# Nanobody mutations against the UPF0125 protein GXP23_05470

The target was the UPF0125 protein GXP23_05470 from Gammaproteobacteria.

Target sequence: MSDLSNYSSKDATTIHVEVIFALPDEQTVIEVELPGQATVDDAIRQSKIMEKYPEIDLEINKTGIFGKLTKRDTVLHPDDRVEIYRPLIADPKAIRKQRAKIRGKLKDY

Starting nanobody, numbered sequentially along the chain: QVQLVESGGGLVQAGDSLRLACAASGITDSIYDMGWFRQAPGKEREYIARIYISNGRTYYADSVKGRYTISRDNAKNTAYLQMNSLKPEDTANYYCAAMDIRPDGDYGPFKYYWGQGTQVTVSS

The predicted pose of the binder on its target:
């Protein structure tokens, strides 16, 4: 009877990822261990990053992996980095005006 | 504009070492990290290592942990990847990347700048 028989089975089914909320003057990177088939949402929850940054609201803050917008139910691969993007502009009317202007013309041909 | 140029790739034997360099120009204060990805023919691009600019923290994929070391020369804006104990399965095109957290002053995904890649071939 071996006390160590259960120890190794955990490593066979887990992945390691990072979760970041990148601010210009502050670096928060949290490494998390998750089961296989874990999603972006699972990583964010397991990281507890929203306890450190209660201003994060996943209905407002978009998420992605390596710079690509990604749905929260997306299944992760090992060594993925889940990125939580901050809203830069606090005024939704200004954003809509800017986007309507771009939508009416291609800006940088 | 951020530009990245990789160097140091080549053909080596299993067990050998190589040191890759990524020279960066146009670096701004919104660049958060520099790192390395690799892609073997017919495979997805694999993240392997990164170094965070402000605090020097590093991250390594399990496939290279203990064999690869990432570092940065602050004065030259150059990131290095020291690769030891190379194996044939390390054969790939190696790409340097830098991540910008404020690409347009607006919200949205971070922007990644990529180098052209440098080929590493490890023969048995």
């Amino acid at each position: 009877m071996s006390d160590l028989s259960n120890y190794s089975s955990k490593d066979a089914t887990t992945i390691h990822v990072e979760v970041i909320f990148a601010l210009p003057d502050e670096q928060t990177v949290i490494e998390v261990e998750l089961p296989g088939q874990a999603t972006v949402d699972d990583a964010i929850r397991q990281s507890k990053i929203m306890e450190k940054y209660p201003e994060i609201d996943l209905e407002i803050n978009k998420t992605g992996i390596f710079g690509k917008l990604t749905k929260r139910d997306t299944v992760l691969h090992p060594d993925d980095r889940v990125e939580i993007y901050r809203p830069l502009i606090a005024d939704p009317k200004a954003i809509r005006k800017q986007r309507a202007k771009i939508r009416g013309k291609l800006k940088d041909y | 504009q951020v530009q990245l140029v990789e160097s140091g790739g080549g053909l080596v034997q299993a067990g050998d070492s190589l040191r890759l360099a990524c020279a960066a120009s146009g670096i701004t204060d919104s660049i958060y990290d520099m790192g390395w990805f690799r892609q073997a023919p017919g495979k997805e691009r694999e993240y392997i290592a990164r170094i965070y600019i402000s605090n020097g923290r590093t991250y390594y994929a399990d496939s290279v942990k203990g064999r690869y070391t990432i570092s940065r020369d602050n004065a030259k804006n150059t990131a290095y990847l020291q690769m030891n104990s190379l194996k044939p399965e390390d054969t790939a095109n190696y790409y340097c990347a830098a991540m910008d957290i404020r690409p347009d002053g607006d919200y949205g995904p971070f922007k990644y700048y990529w180098g052209q890649g440098t080929q590493v071939t490890v023969s048995s």

All structures and binding outcomes described here were computed by a predictive model rather than measured.

## Round 1: G105→Y + Y107→D

In the binder's CDR3, G105 grazed target L88, while Y107 packed against target P87 and L88. The pair was predicted to be harmless, and the starting design remained the running best. Y105 found no stable partner and D107 still lay against L88, suggesting that the ring at 107 contributed little.

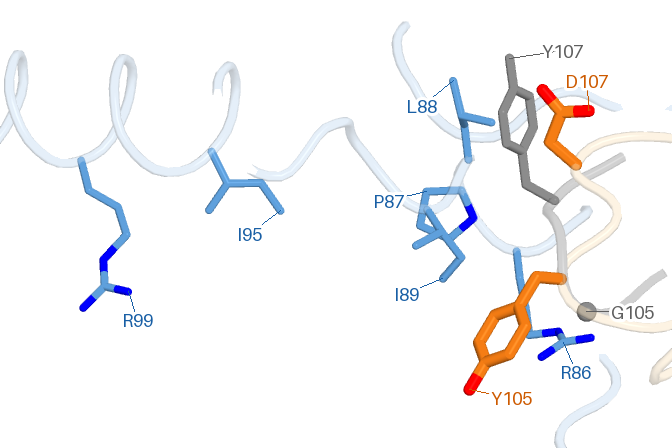
Y107→D and G105→Y near target P87 and L88, with old side chains gray, new ones orange and target residues blue. Dashes in these pictures mark polar contacts in a single prediction; the discussion ignores those that don't recur across predictions.

## Round 2: Y32→F + Y52→N + N55→I + R102→L

Binder Y32 (CDR1) contacted target I20, A22, Q27 and the T28 backbone, and Y52 (CDR2) hydrogen-bonded to target E18 and R81 while resting on V29. N55 had no regular partner, and R102 brushed target P24 and R86.

Predicted binding was weaker. F32 packed on target I20 and R81, L102 only brushed R86, and neither N52 nor I55 engaged. Asparagine was probably too short to replace Y52, although no mutation was isolated.

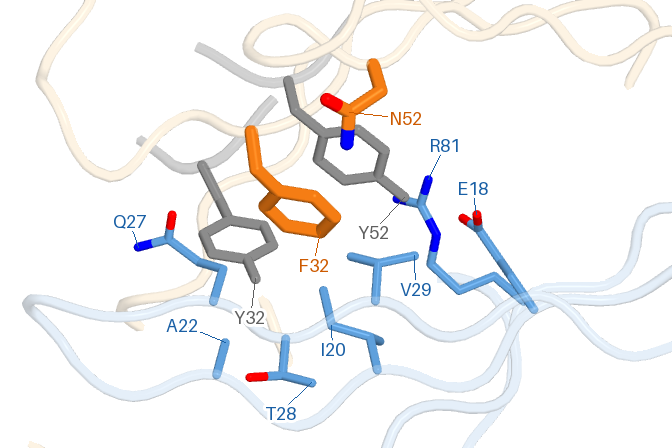
Y32→F and Y52→N beside target E18, I20, Q27, V29 and R81.

## Round 3: D33→F

Binder D33, in CDR1, formed a salt bridge with target R81. With phenylalanine there, the modelled interface deteriorated sharply, and the nanobody could not be placed reliably. Either the lost charge or the added bulk could have been responsible.

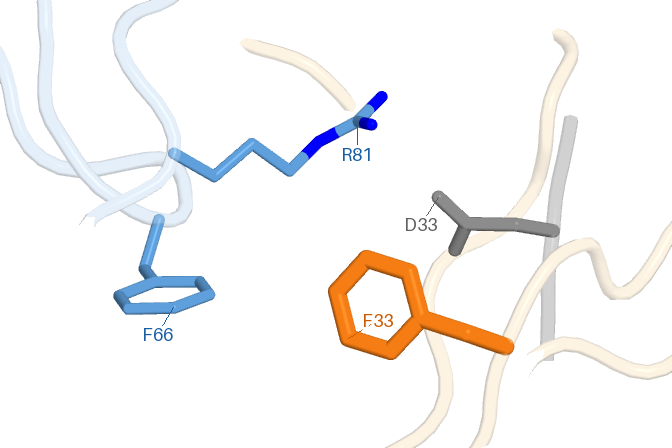
D33→F beside target F66 and R81.

## Round 4: M99→Y + P109→M

In CDR3, M99 lay against target R81, and P109 against target G67, L69 and Y85. The variant was inferior by the score. Y99 added target I20 and E83 and M109 kept L69 and Y85, but the binder moved and its Y32 left target A22, Q27 and T28. These contacts did not establish which mutation was at fault.

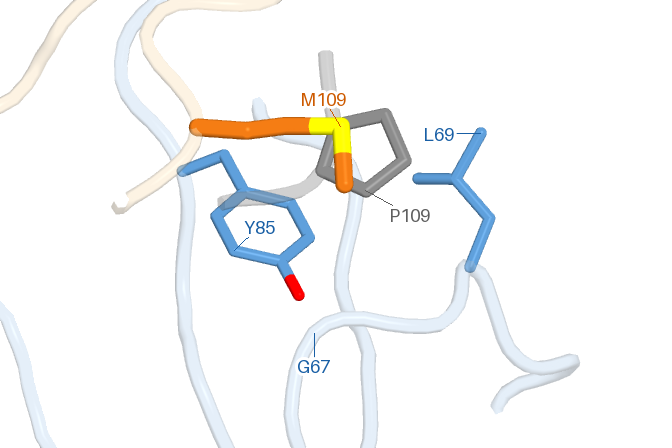
P109→M beside target G67, L69 and Y85.

## Round 5: D33→A

The binder's salt-bridge partner for target R81 was cut back to a methyl group. This was predicted to be very harmful, and no dependable pose emerged. Because small and large nonpolar replacements had both fared badly, the carboxylate itself probably mattered.

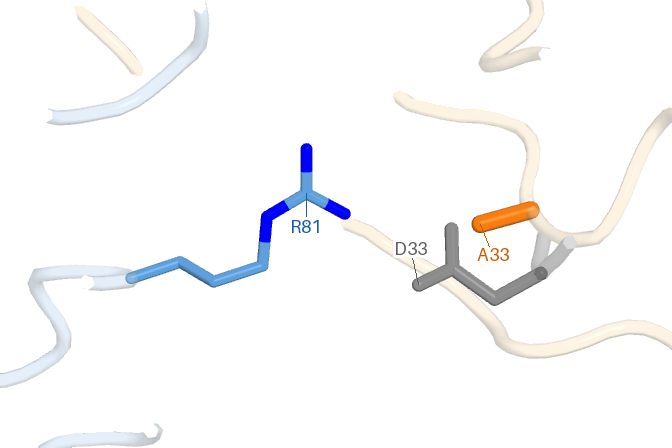
D33→A beside target R81.

## Round 6: R50→L + Y52→W + Y59→Q + F110→R

Binder R50 formed a salt bridge with target E18, which Y52 also bonded. Y59 hydrogen-bonded to target D79 and the H16 backbone and packed on E18 and E31, while F110 covered target I20, E83 and Y85.

The set was predicted to diminish binding greatly, and the model settled on no clear arrangement. Disturbing so much of the contact around target E18 and I20 at once was a plausible cause.

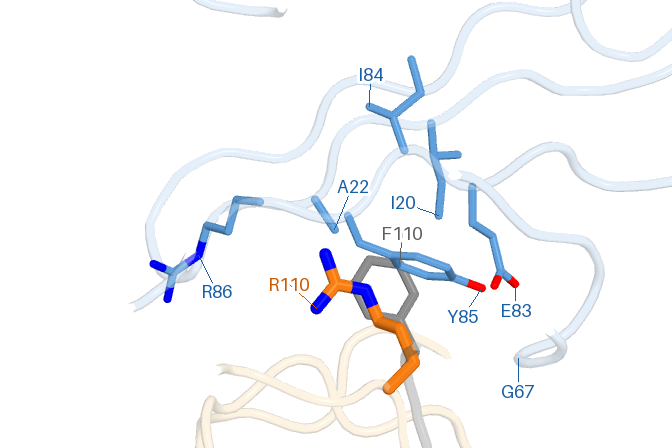
F110→R near target I20, E83 and Y85, with the variant overlaid on the earlier design's pose.

## Round 7: Y52→P + Y59→F + F110→S + Y112→F

Binder Y52, Y59 and F110, which together spanned target strand residues including E18, I20 and E83, changed along with Y112. That CDR3 tyrosine packed on target F66 and G67 and hydrogen-bonded to R81 and E83.

Predicted binding was far weaker, with no trustworthy pose. All three tyrosine hydroxyls and the ring at 110 were gone, so both polar and nonpolar contacts had probably suffered.

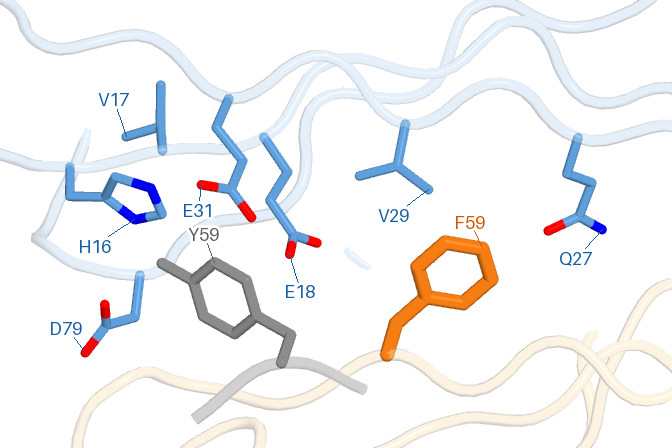
Y59→F near target H16, E18, E31 and D79.

## Round 8: Y59→F + Y112→F

This round removed only the hydroxyls of binder Y59, bonded to target H16 and D79, and Y112, bonded to target R81 and E83. The modelled interface deteriorated. Both rings kept much of their packing but lost their hydrogen bonds, perhaps leaving polar target groups covered without partners. The greater loss in round 7 implicated its additional mutations, Y52→P, F110→S or both.

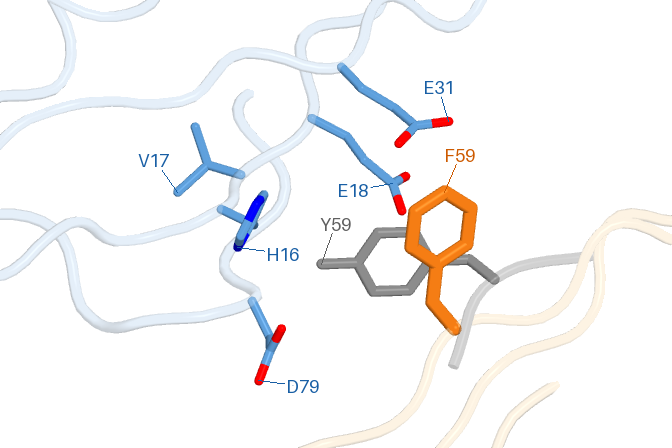
Y59→F beside target H16, E18, E31 and D79.

## Round 9: Y59→D

Binder Y59 lay among the acidic target residues E18, E31 and D79. Aspartate left predicted binding about level, and the running best was unchanged. D59 lost the tyrosine's contacts and sat near the like-charged E18, so the contacts did not explain this tolerance. Y59 appeared dispensable when changed alone.

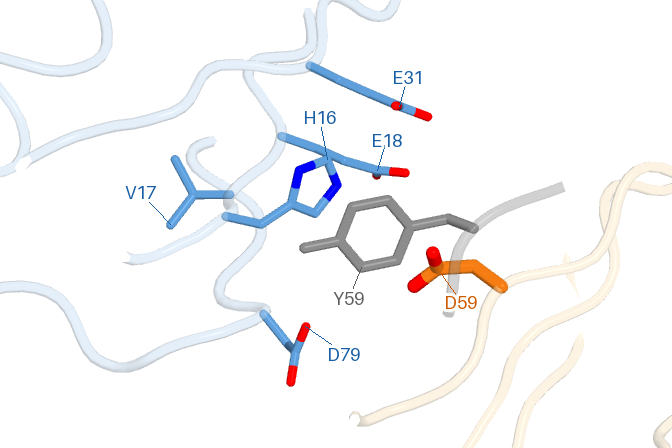
Y59→D beside target H16, E18, E31 and D79.

## Round 10: Y52→K + F110→D

Charges replaced binder Y52, which linked target E18 and R81, and F110, which lay over target I20, E83 and Y85. The pair was predicted to be harmful. The binder shifted, with K52 forming salt bridges to target E18 and E31 and D110 approaching target E83. Those bridges apparently did not offset the lost aromatic packing and the likely repulsion between acids.

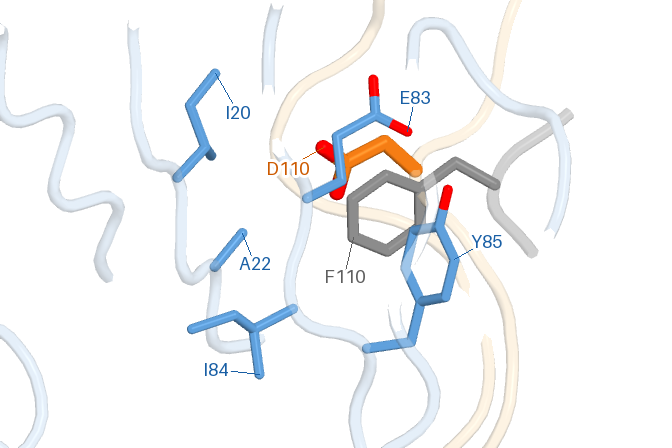
F110→D beside target I20, E83 and Y85.

## Round 11: Y52→R + Y112→F

Binder Y52 and Y112 both hydrogen-bonded to target R81, and to E18 and E83 respectively. The variant was far inferior by the score and had no well-defined pose. Y112→F had been part of a milder loss in round 8, which cast suspicion on R52, a positive charge introduced near target R81.

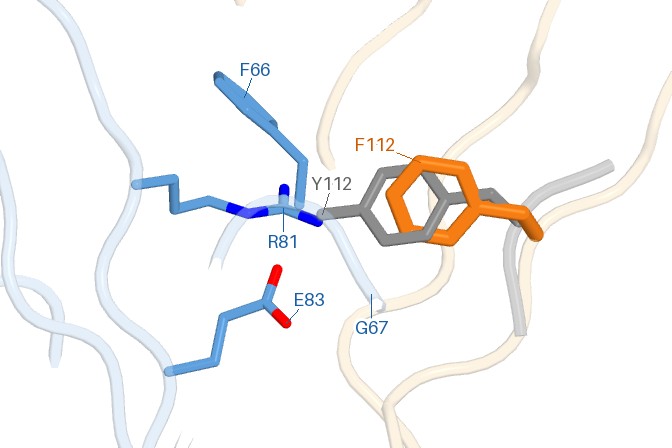
Y112→F beside target F66, G67, R81 and E83.

## Round 12: I101→L

Binder I101, in CDR3, packed against target A22. The exchange was predicted to be harmless but offered no gain, and it was not retained. L101 made the same contact, suggesting that either aliphatic shape suited this spot.

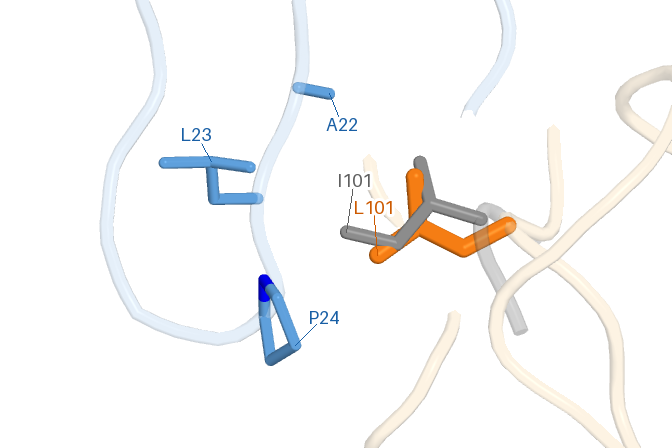
I101→L beside target A22, L23 and P24.

## Round 13: M99→F + G105→A

Binder M99 rested on target R81, and G105 was in marginal contact with target L88. Together the mutations were predicted to boost binding, and the variant became the running best.

F99 packed on target I20 and R81, while A105 only skimmed P24 and R86. The pose shifted, and binder E44 gained a salt bridge with target K68. The ring may have filled space beside I20, but tyrosine had reached that residue in round 4 without a net gain, and a contribution from A105 could not be excluded.

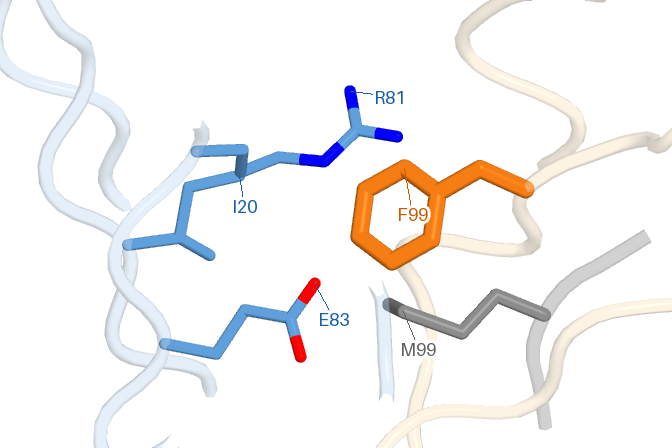
M99→F beside target I20, R81 and E83.

## Round 14: P109→Y

In the new running best, binder P109 made only glancing contact with target Y85 and L88. Predicted binding was stronger with tyrosine, which was carried forward. Y109 packed against both residues, and framework Y47 gained a hydrogen bond to target D79. The broad ring probably covered this hydrophobic patch better than proline had.

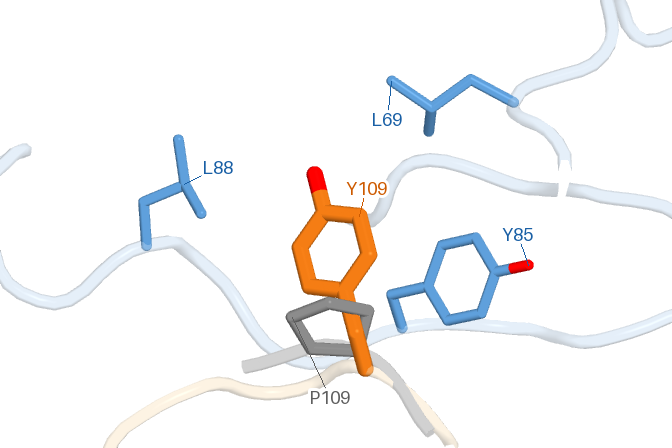
P109→Y beside target L69, Y85 and L88.

## Round 15: Y107→F + G108→L

Binder Y107 now scarcely reached target R86, whose backbone hydrogen-bonded to that of binder G108. The modelled interface deteriorated. F107 grazed target L88, and L108 lost the backbone bond. Since position 107 had tolerated a larger change in round 1, albeit in another pose, the likelier cause was removing a glycine that let the loop approach closely.

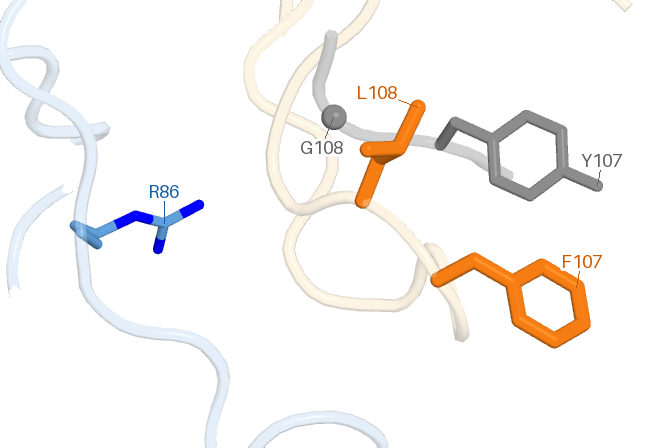
G108→L and Y107→F near target R86.

## Round 16: I53→T + D100→T + K111→H + Y112→K

Binder I53, D100 and K111 had no lasting target contacts, whereas Y112 packed on target F66, G67 and E83 and bonded to R81 and E83. The combination was predicted to be helpful and became the running best.

K112 hydrogen-bonded to the target F66 backbone, T53 grazed Q27, and T100 and H111 remained unengaged. The binder repositioned, bringing its Y32 against target I20 and Q27. The gain may have come from this reseating and could not be assigned to one mutation, but tyrosine at 112 was evidently replaceable in this setting.

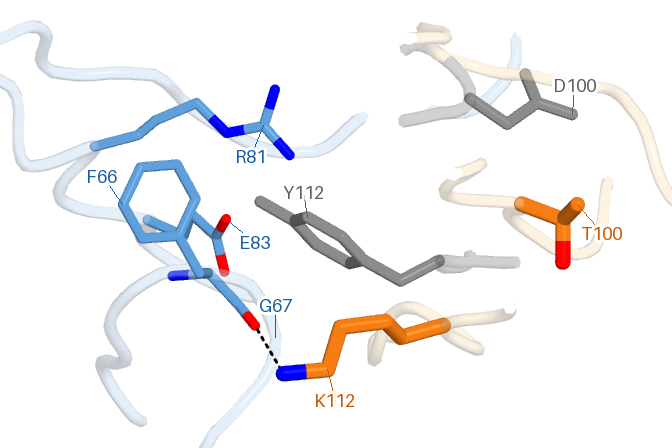
Y112→K and D100→T, with target F66, G67, R81 and E83.

## Round 17: Y32→R + Y59→I + R102→T + Y109→P

Binder Y32 packed on target I20 and Q27, and Y59 on target E18, E31 and D79. R102 made a backbone hydrogen bond with target R86, and Y109 covered target K62, L69, Y85 and L88.

Predicted binding was much weaker. R32 bonded to the target L23 and E26 backbones instead, I59 kept only E18, T102 disengaged, and P109 lost K62 and L88. Reversing the gain of round 14 probably accounted for part of the decline.

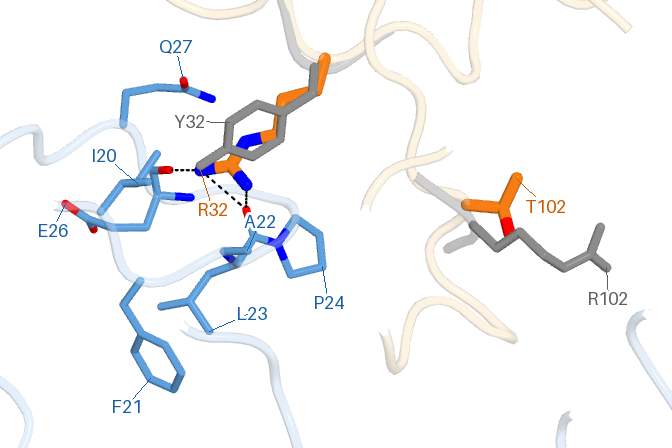
Y32→R and R102→T near target I20, L23, E26 and Q27, with the old binder overlaid on the new pose.

## Round 18: S54→T + Y59→W + A105→V + Y107→H

Binder S54 packed on and hydrogen-bonded to target Q27, and Y59 bonded to target H16 and D79. A105 skimmed target I89, and Y107 skimmed R86 and L88.

The set was predicted to diminish binding. T54 kept the backbone bond to Q27 but not the side-chain one, W59 packed without hydrogen bonding, and V105 and H107 stayed peripheral. Binder Y109 also left target L88, so several small losses may have added up.

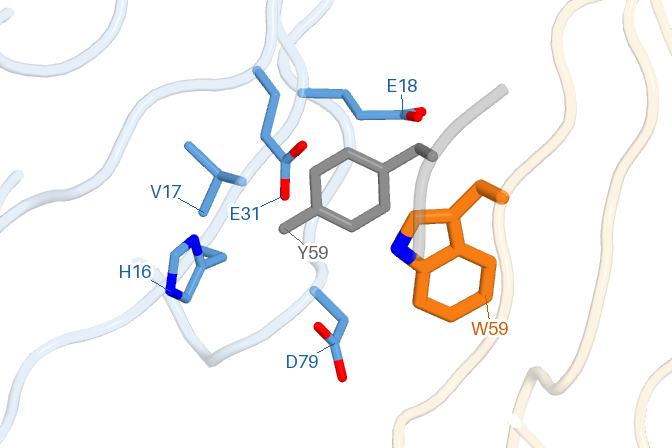
Y59→W beside target H16, E18, E31 and D79.

## Round 19: Y52→L + N55→H

Binder Y52 bonded to target E18 and R81 and packed on E18, Q27 and V29, while N55 hardly reached Q27. The variant was far inferior by the score. L52 retained only Q27, H55 remained marginal, and neighbouring CDR2 residues lost contacts. The likely cause was leucine's inability to link the target's charged side chains.

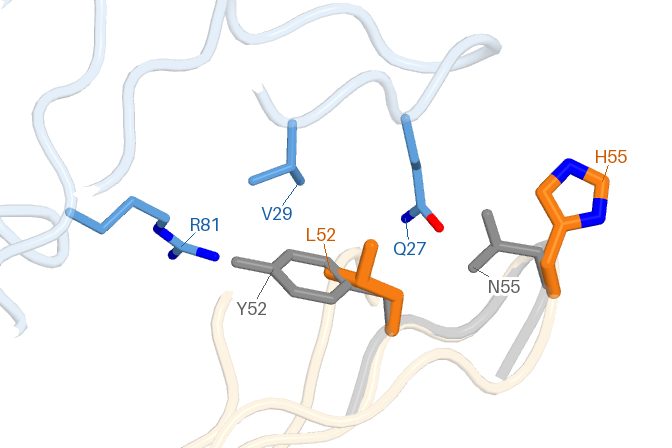
Y52→L and N55→H near target Q27, V29 and R81, with the old binder overlaid on the new pose.

## The final design

The best design was that of round 16, carrying I53→T + M99→F + D100→T + G105→A + P109→Y + K111→H + Y112→K. Its predicted binding was far stronger than that of the start, and its interface was modelled with confidence.

Final sequence: QVQLVESGGGLVQAGDSLRLACAASGITDSIYDMGWFRQAPGKEREYIARIYTSNGRTYYADSVKGRYTISRDNAKNTAYLQMNSLKPEDTANYYCAAFTIRPDADYGYFHKYWGQGTQVTVSS

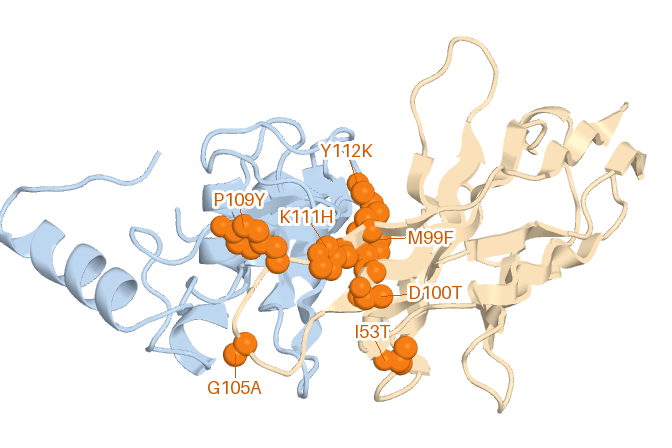
The final complex, with the target pale blue, the binder pale orange and side chains differing from the start as orange spheres.

## What the predictions favored

At the target's charged strand surface, the predictions favored an acid at binder position 33 to pair with R81, and a tyrosine at 52 to link E18 and R81. Nonpolar replacements at 33 were predicted to be very harmful. Every variant lacking Y52 also scored worse, although each carried other mutations. Binder R50 and R57 supplied positive partners for target E18 and E31, and binder Y32 and S54 held target Q27.

From CDR3, the favored design offered aromatic side chains: Y109 over target L69, Y85 and L88, F110 over I20 and Y85, and F99, which ended against F66. Only the benefit of Y109 was shown in isolation. Binder positions 59, 101, 105, 107 and 112 allowed some variation, depending on context.

The predictions argued against removing the charge at 33 or returning 109 to proline. Less directly, they disfavored replacing Y52, putting a small or charged residue at 110, and adding a bulky side chain at 108.